Nanobody variants against LSm8

A phenylalanine, flanked by a glycine and an aspartate on a beta strand, marks the binding site on the U6 snRNA-associated Sm-like protein LSm8 from Basidiomycota.

Target sequence: MSSLQGYVDRKVLLVLQDGRAIVGTLVGFDQRSNVVLSDSVERIYSTDEGVEEVPLGLYLVKGDMIVLIGEMDAAADSATDLSTIRAEPLPAIRY

Starting nanobody: ELQLVESGGGLVQAGGSLTVSCAASGFTFSDVDMGWSRQAPGKERELVAAIFSDGVASYADTVKGRFTISRDNAKNTLYLQMNSLKPEDTAMYYCAKIDEDNDPKFDYWGQGTQVTVSG

This is the structural model for those sequences.
């Protein structure tokens, strides 16, 4: 995580150590890279169904759980029909 | 020993205001991020406000513009000023210590303080 300041007020995708994918707007962070997301959802992937989005609202993620953070292209994301996506869930990720 | 003690709850009319507070001990308060969660009967606990150790505050959309989180590091005290209260704000309010390696469910709490908003 080289810098979180560039993600403030941006829609981001987080991939967590347990394989969860969280999408939300980054609204704050601390020096340990703990972050708070607003309007967040967990995206749950499966081979059998489209992507399920579980609302989380204002959601804190501990910095040591974050494997990957990336800015979402909102136009490309909104154009994607999540109901058609099939993928295996990510496994737990070790460092 | 870590302790978080919430107080200041009560019954208030819709449109009214109330401040709840949280006395903290057992850790270096100025070094940690803090937050307020709430839980209404039969609903999941939700984080409504967070404040980082540097004073930057964040709010859930349902309370933004009405609630203000603040901290007094000299008194080891966290505050939540709630204005323009609605019946939907009725819940048990819990103070939470955010800056731990543990589960983000905010299990570091006291008994909470009840806020009841009558319509």
């Amino acid at each position: 995580m080289s810098s979180l300041q560039g993600y403030v007020d941006r829609k981001v995708l987080l991939v967590l150590q347990d394989g969860r994918a969280i999408v939300g707007t980054l609204v704050g962070f601390d020096q340990r890279s703990n972050v708070v997301l607003s309007d967040s959802v967990e995206r749950i992937y499966s081979t059998d169904e489209g992507v399920e989005e579980v609302p989380l609202g204002l959601y804190l993620v501990k910095g040591d759980m974050i494997v990957l953070i990336g800015e979402m292209d909102a136009a490309a994301d909104s154009a994607t029909d999540l109901s058609t996506i099939r993928a295996e869930p990510l496994p737990a990720i070790r460092y | 020993e870590l302790q978080l003690v919430e107080s200041g709850g009560g019954l208030v009319q819709a449109g009214g205001s109330l401040t709840v507070s949280c006395a903290a001990s057992g850790f270096t308060f100025s070094d940690v991020d803090m937050g307020w969660s709430r839980q209404a009967p039969g609903k999941e606990r939700e984080l409504v406000a967070a404040i980082f150790s540097d004073g930057v505050a964040s709010y859930a959309d349902t309370v933004k513009g009405r609630f203000t989180i603040s901290r007094d590091n000299a008194k080891n005290t966290l505050y939540l000023q709630m204005n323009s209260l609605k019946p939907e704000d009725t819940a048990m309010y819990y103070c939470a210590k955010i800056d731990e390696d543990n589960d983000p469910k905010f299990d570091y709490w006291g008994q909470g303080t009840q806020v009841t908003v009558s319509g």

All structures are computed, and each affinity change reflects a model's assessment of the predicted interface, not a measurement. Numbering runs sequentially along each chain, without an antibody scheme.

At the start, the binder's F52 lies against that phenylalanine, target F29, along with D30 and V36. Binder L47 rests on target L58, S58 on target V36, and I98 on target L60, with a backbone hydrogen bond to K62. Binder D33 and D61 sit near like charges, target D30 and D39 respectively. This design is the first baseline.

The first candidate combines F52W in CDR2 with D99Q in CDR3, and predicted affinity decreases. In the baseline, F52 covers target F29, D30 and V36, while D99 only grazes target K62. The variant cannot be placed reliably, so its contacts are unknown. Tryptophan may be too bulky here, but the two effects cannot be separated.

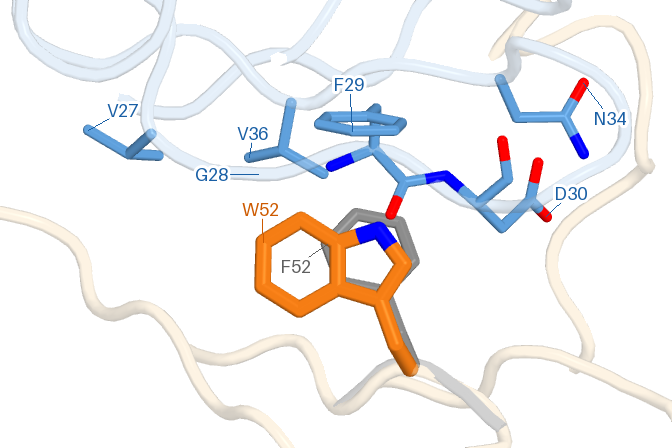
F52W overlaid on the baseline pose, with the old side chain gray, the new one orange, and target residues including F29, D30 and V36 blue. Throughout, dashed lines are the polar contacts of just the one model drawn; some don't hold up in repeat predictions, and the text doesn't count them.

Pairing F52S with F106R in CDR3 also lowers predicted affinity. Serine gives up the ring that lies on target F29 and V36, and arginine adds charge at a position with no consistent target contact. Lost hydrophobic packing is a plausible cause, though there is again no dependable pose to inspect.

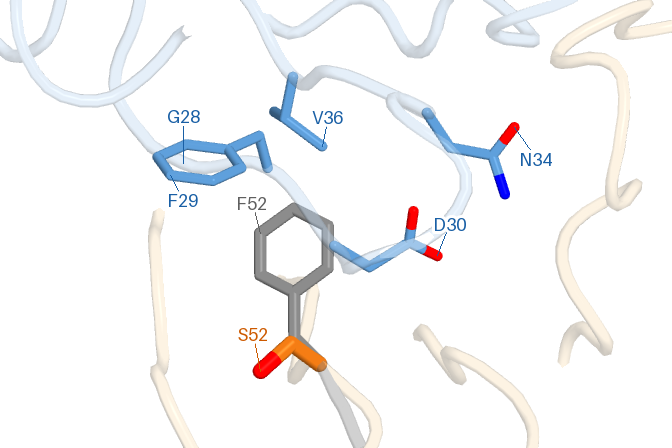
F52S overlaid on the baseline pose, near target F29, D30 and V36.

With P104I and F106Y, both in CDR3, predicted affinity is essentially unchanged. Neither position engages the target consistently before or after, which may be why the new side chains are tolerated. The starting design remains the baseline.

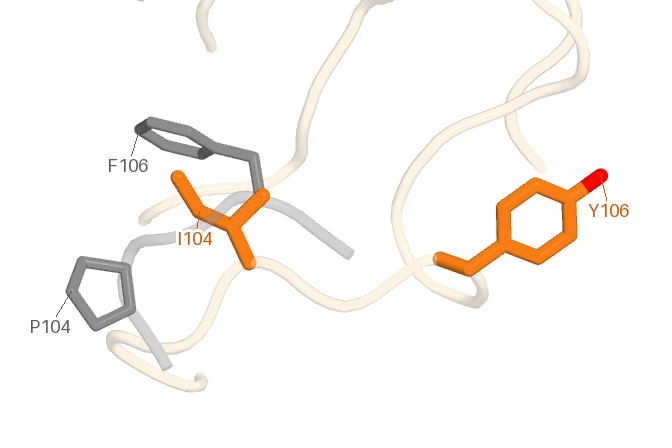
P104I and F106Y, with the old binder overlaid on the new pose and no target residue near enough to draw.

The next candidate carries A50V and F52L in CDR2, and predicted affinity increases. V50 reaches target L58, where alanine has no lasting contact. L52 keeps the contacts with target F29, D30 and V36 and adds L60. Branched aliphatic side chains seem to fit these largely nonpolar strands, although either substitution could account for the gain. Both enter the baseline.

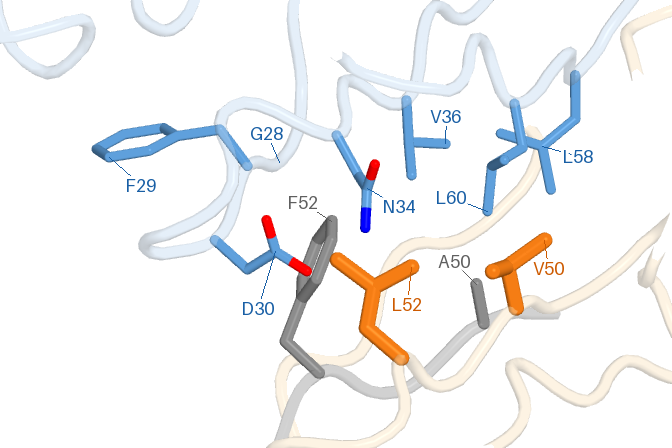
A50V and F52L among target F29, D30, V36, L58 and L60.

V56M in CDR2 leaves predicted affinity about level. Valine only brushes target F29, whereas the longer methionine settles against G28. Elsewhere, binder E100 gains contact with target R32 and binder D33 loses its contact with target L60. These changes may offset each other, and V56 stays.

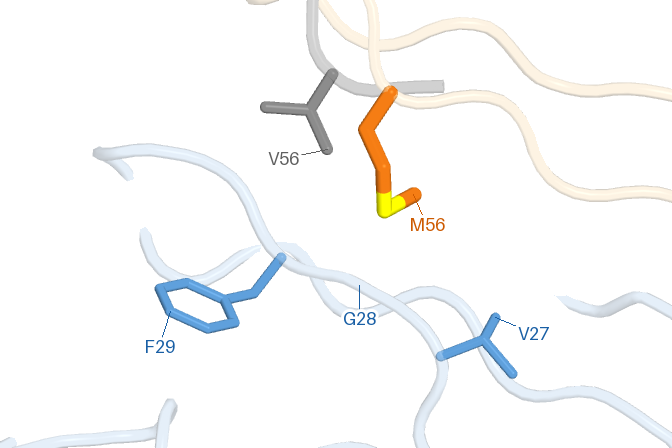
V56M beside target V27, G28 and F29.

With I98A in CDR3, predicted affinity increases. Isoleucine presses against target L60 and alanine hardly reaches it, but the rest of the loop now engages. Binder D103 forms a salt bridge with target R20, P104 meets target K62, and F106 lies on target L60. The smaller side chain probably makes room for the loop to settle. A98 is carried forward.

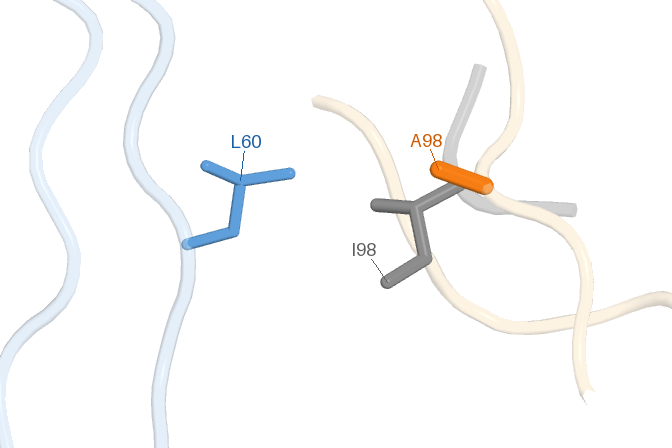
I98A next to target L60.

Combining Y59T in CDR2 with P104Y decreases predicted affinity. Binder Y59 skims target S38 and L58, and threonine keeps only the light touch on L58. At position 104, tyrosine retains target K62 but trades L60 for M65. Binder D33 also loses target L60, and binder S58 loses target V36. The lost packing may outweigh any relief from binder D54 leaving the like charge of target D30.

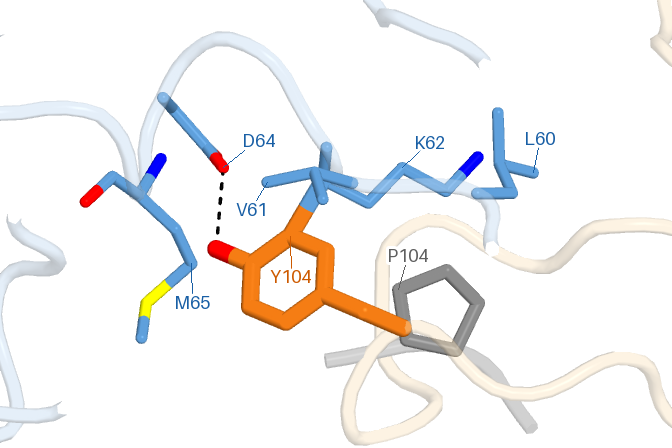
P104Y near target L60, K62 and M65.

V56L on its own brings a decrease in predicted affinity. Leucine, like valine, makes only glancing contact with target G28 and F29, while over in CDR3 binder N102 loses its contact with target M65. The local contacts do not explain the result.

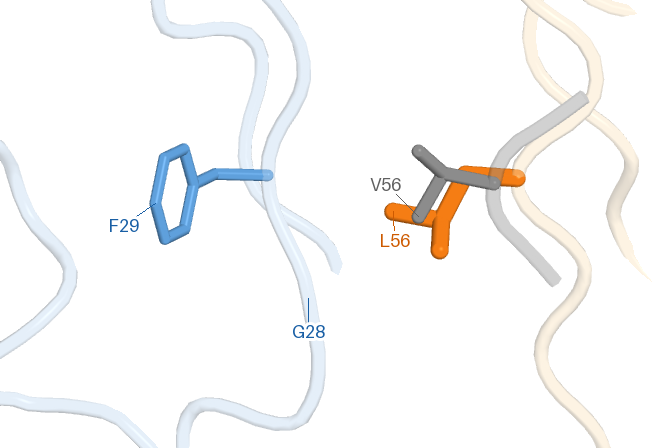
V56L beside target G28 and F29.

For S58Y in CDR2 with N102H in CDR3, predicted affinity holds roughly steady. Tyrosine extends serine's contact with target V36 to V27 and G28, while histidine gives up asparagine's packing against target M65 and only grazes it and D64. The pose shifts. Binder D33 gains a hydrogen bond to target N34, D99 gains a backbone one to target K62, and D54 leaves target D30. Against that, the salt bridge to target R20 and binder P104's contact with K62 disappear. The exchange appears even, and the baseline stands.

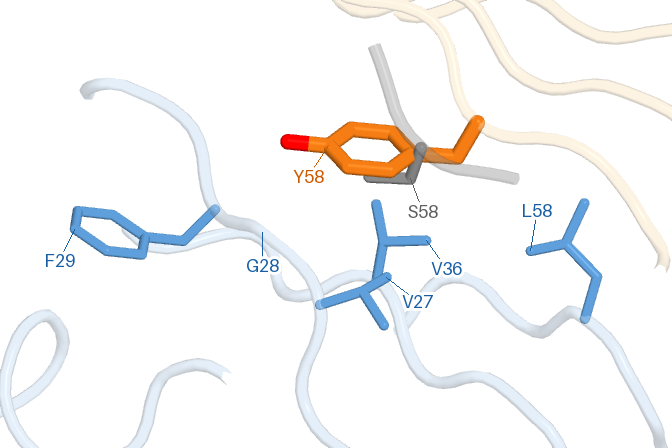
S58Y with target V27, G28 and V36.

When S58T is paired with P104G, predicted affinity increases. Threonine, one methyl group larger than serine, keeps target V36 and adds V27. Glycine has only faint contact with target L60 and K62, where proline sits closely, and binder D103 takes over from N102 against target M65. Added nonpolar contact, a more flexible loop, or both could be responsible. The pair joins the baseline.

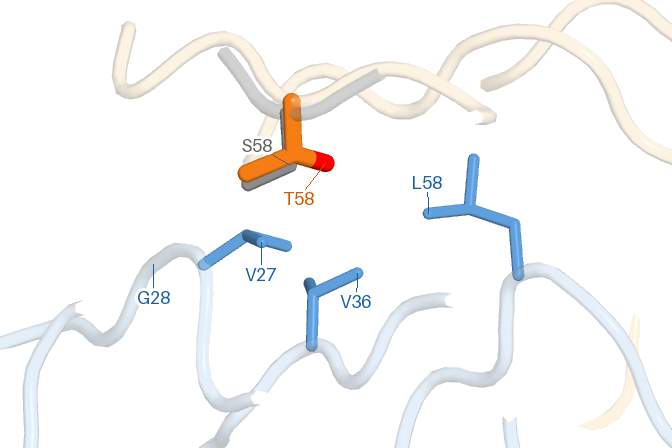
S58T near target V27, V36 and L58.

The candidate with G104D and F106W shows decreased predicted affinity. Unlike glycine, D104 forms a salt bridge with target R20 and both hydrogen bonds to and rests against target Y59. W106 stays on target L60, as phenylalanine does. These contacts look favorable and do not explain the decrease, though a second acid beside binder D103 or a larger ring may carry a cost.

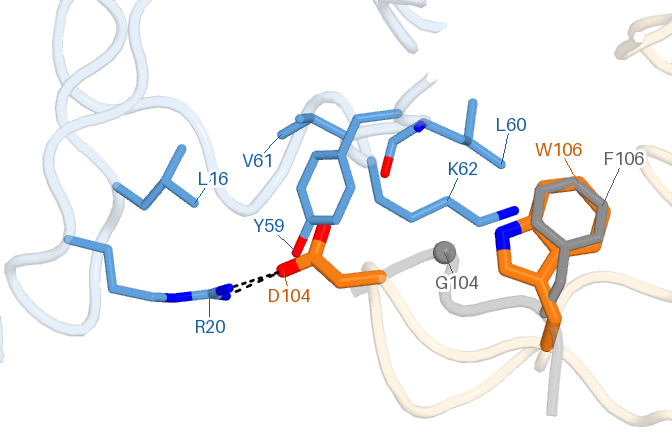
G104D and F106W with target R20, Y59, L60 and K62.

D54H in CDR2 lowers predicted affinity. Both side chains sit at the fringe of target D30 and Q31, and binder G104 gains a backbone-to-backbone hydrogen bond with target L60. Removing an acid near D30 might be expected to help, so the cause is unclear. D54 is retained.

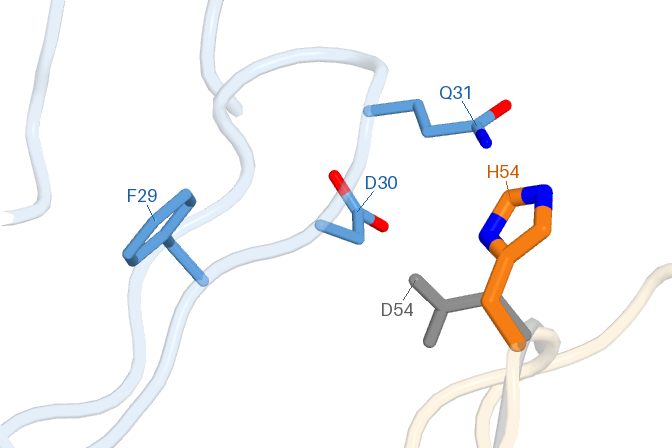
D54H beside target F29, D30 and Q31.

With Y59M and D99Q together, predicted affinity decreases sharply. Methionine keeps tyrosine's slight contact with target L58 but not S38, and glutamine grazes target K62 just as aspartate does. Such small differences do not account for the drop. The aromatic ring or the acid may instead support the binder's own loop structure.

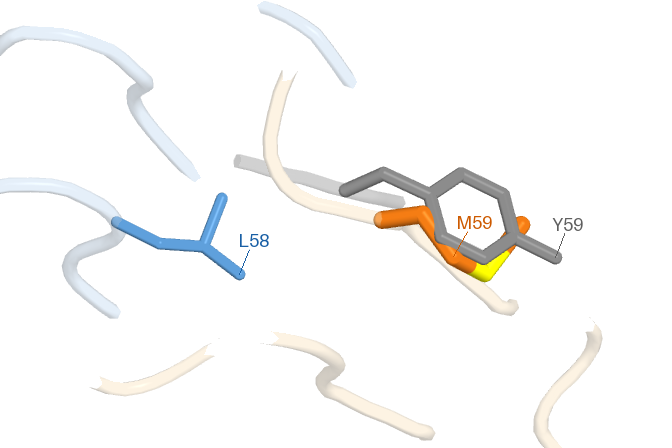
Y59M next to target L58.

V56M returns alongside E100D in CDR3, and the decrease in predicted affinity is large. Methionine again lies against target G28, and neither acid at position 100 holds a target contact. Binder N102 replaces D103 against target M65, while D103 gains a backbone hydrogen bond to target Y59. The neutral result for V56M alone casts suspicion on E100D, but it comes from an earlier baseline and cannot settle the matter.

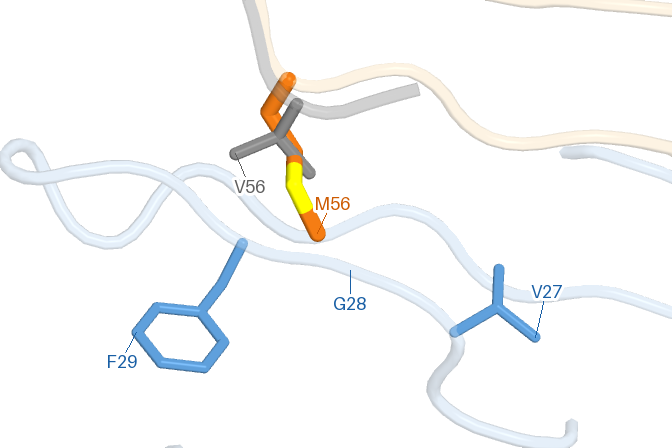
V56M with target V27, G28 and F29.

Introducing V50W and G104R greatly decreases predicted affinity. In the baseline, V50 fits against target L58 and G104 lies just within reach of target L60 and K62. No reliable pose emerges for the variant. Tryptophan could crowd L58, and arginine could bring unwanted bulk and positive charge near K62.

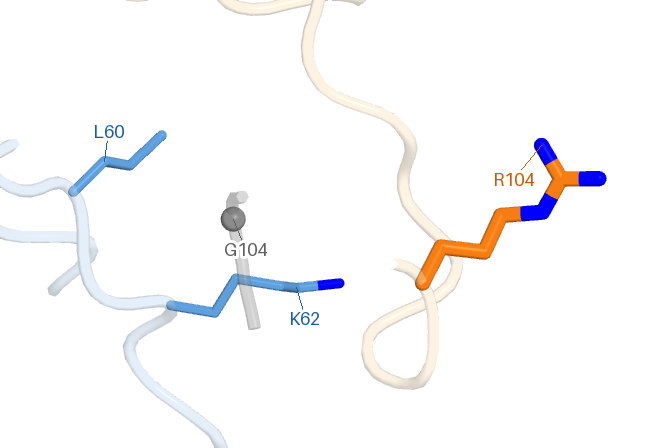
G104R overlaid on the baseline pose, near target L60 and K62.

With V56S and Y59I, both in CDR2, predicted affinity decreases steeply. Serine loses valine's light contact with target G28 and F29, and isoleucine brushes target L58 but no longer S38. Binder T58 and A60 move against target L58, L52 loses target D30, and D33 exchanges its packing with target L60 for a hydrogen bond to N34. This suggests that CDR2 sits less favorably, though neither substitution can be singled out.

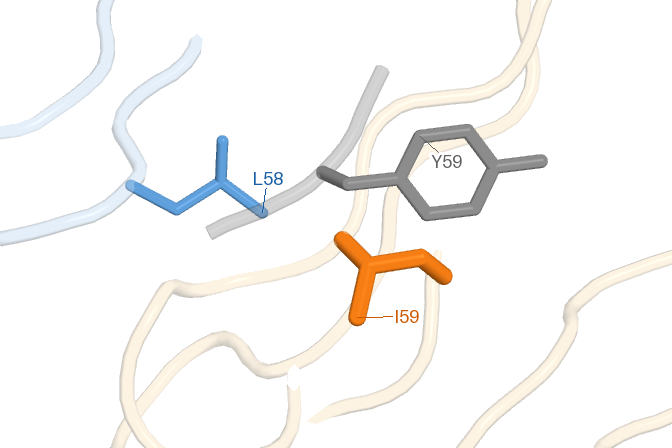
Y59I next to target L58.

The best design overall carries A50V, F52L, S58T, I98A and P104G. Its predicted affinity is far higher than that of the start, and its interface is modelled with moderate confidence.

Final nanobody: ELQLVESGGGLVQAGGSLTVSCAASGFTFSDVDMGWSRQAPGKERELVAVILSDGVATYADTVKGRFTISRDNAKNTLYLQMNSLKPEDTAMYYCAKADEDNDGKFDYWGQGTQVTVSG

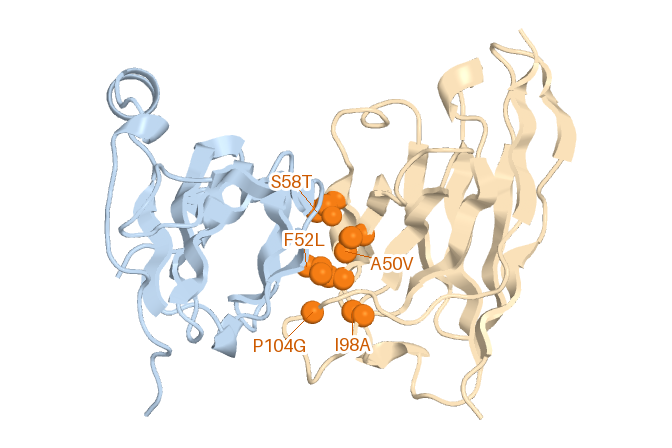
The final complex, with the target pale blue, the binder pale orange, and the side chains that differ from the start as orange spheres.

The predictions favor a binder that covers the target's nonpolar strands with modestly sized side chains. Binder L47 and V50 meet target L58, L52 spans target F29, D30 and V36, and T58 bridges target V27 and V36. In CDR3 they favor a small residue at 98, the only gain traced to a single substitution. With alanine there, the aromatic F106 rests on target L60 and the acidic D103 pairs with target R20. Glycine at 104 is favored in company with T58.

On the binder, the predictions argue against leucine at 56 and histidine at 54, each tested alone. Evidence from paired substitutions is less specific, but it discourages tryptophan at 50 or 52, serine at 52, and tyrosine or a charged residue at 104. It also favors keeping binder Y59, D99 and E100: they have little contact with the target, yet every candidate that replaces one has lower predicted affinity.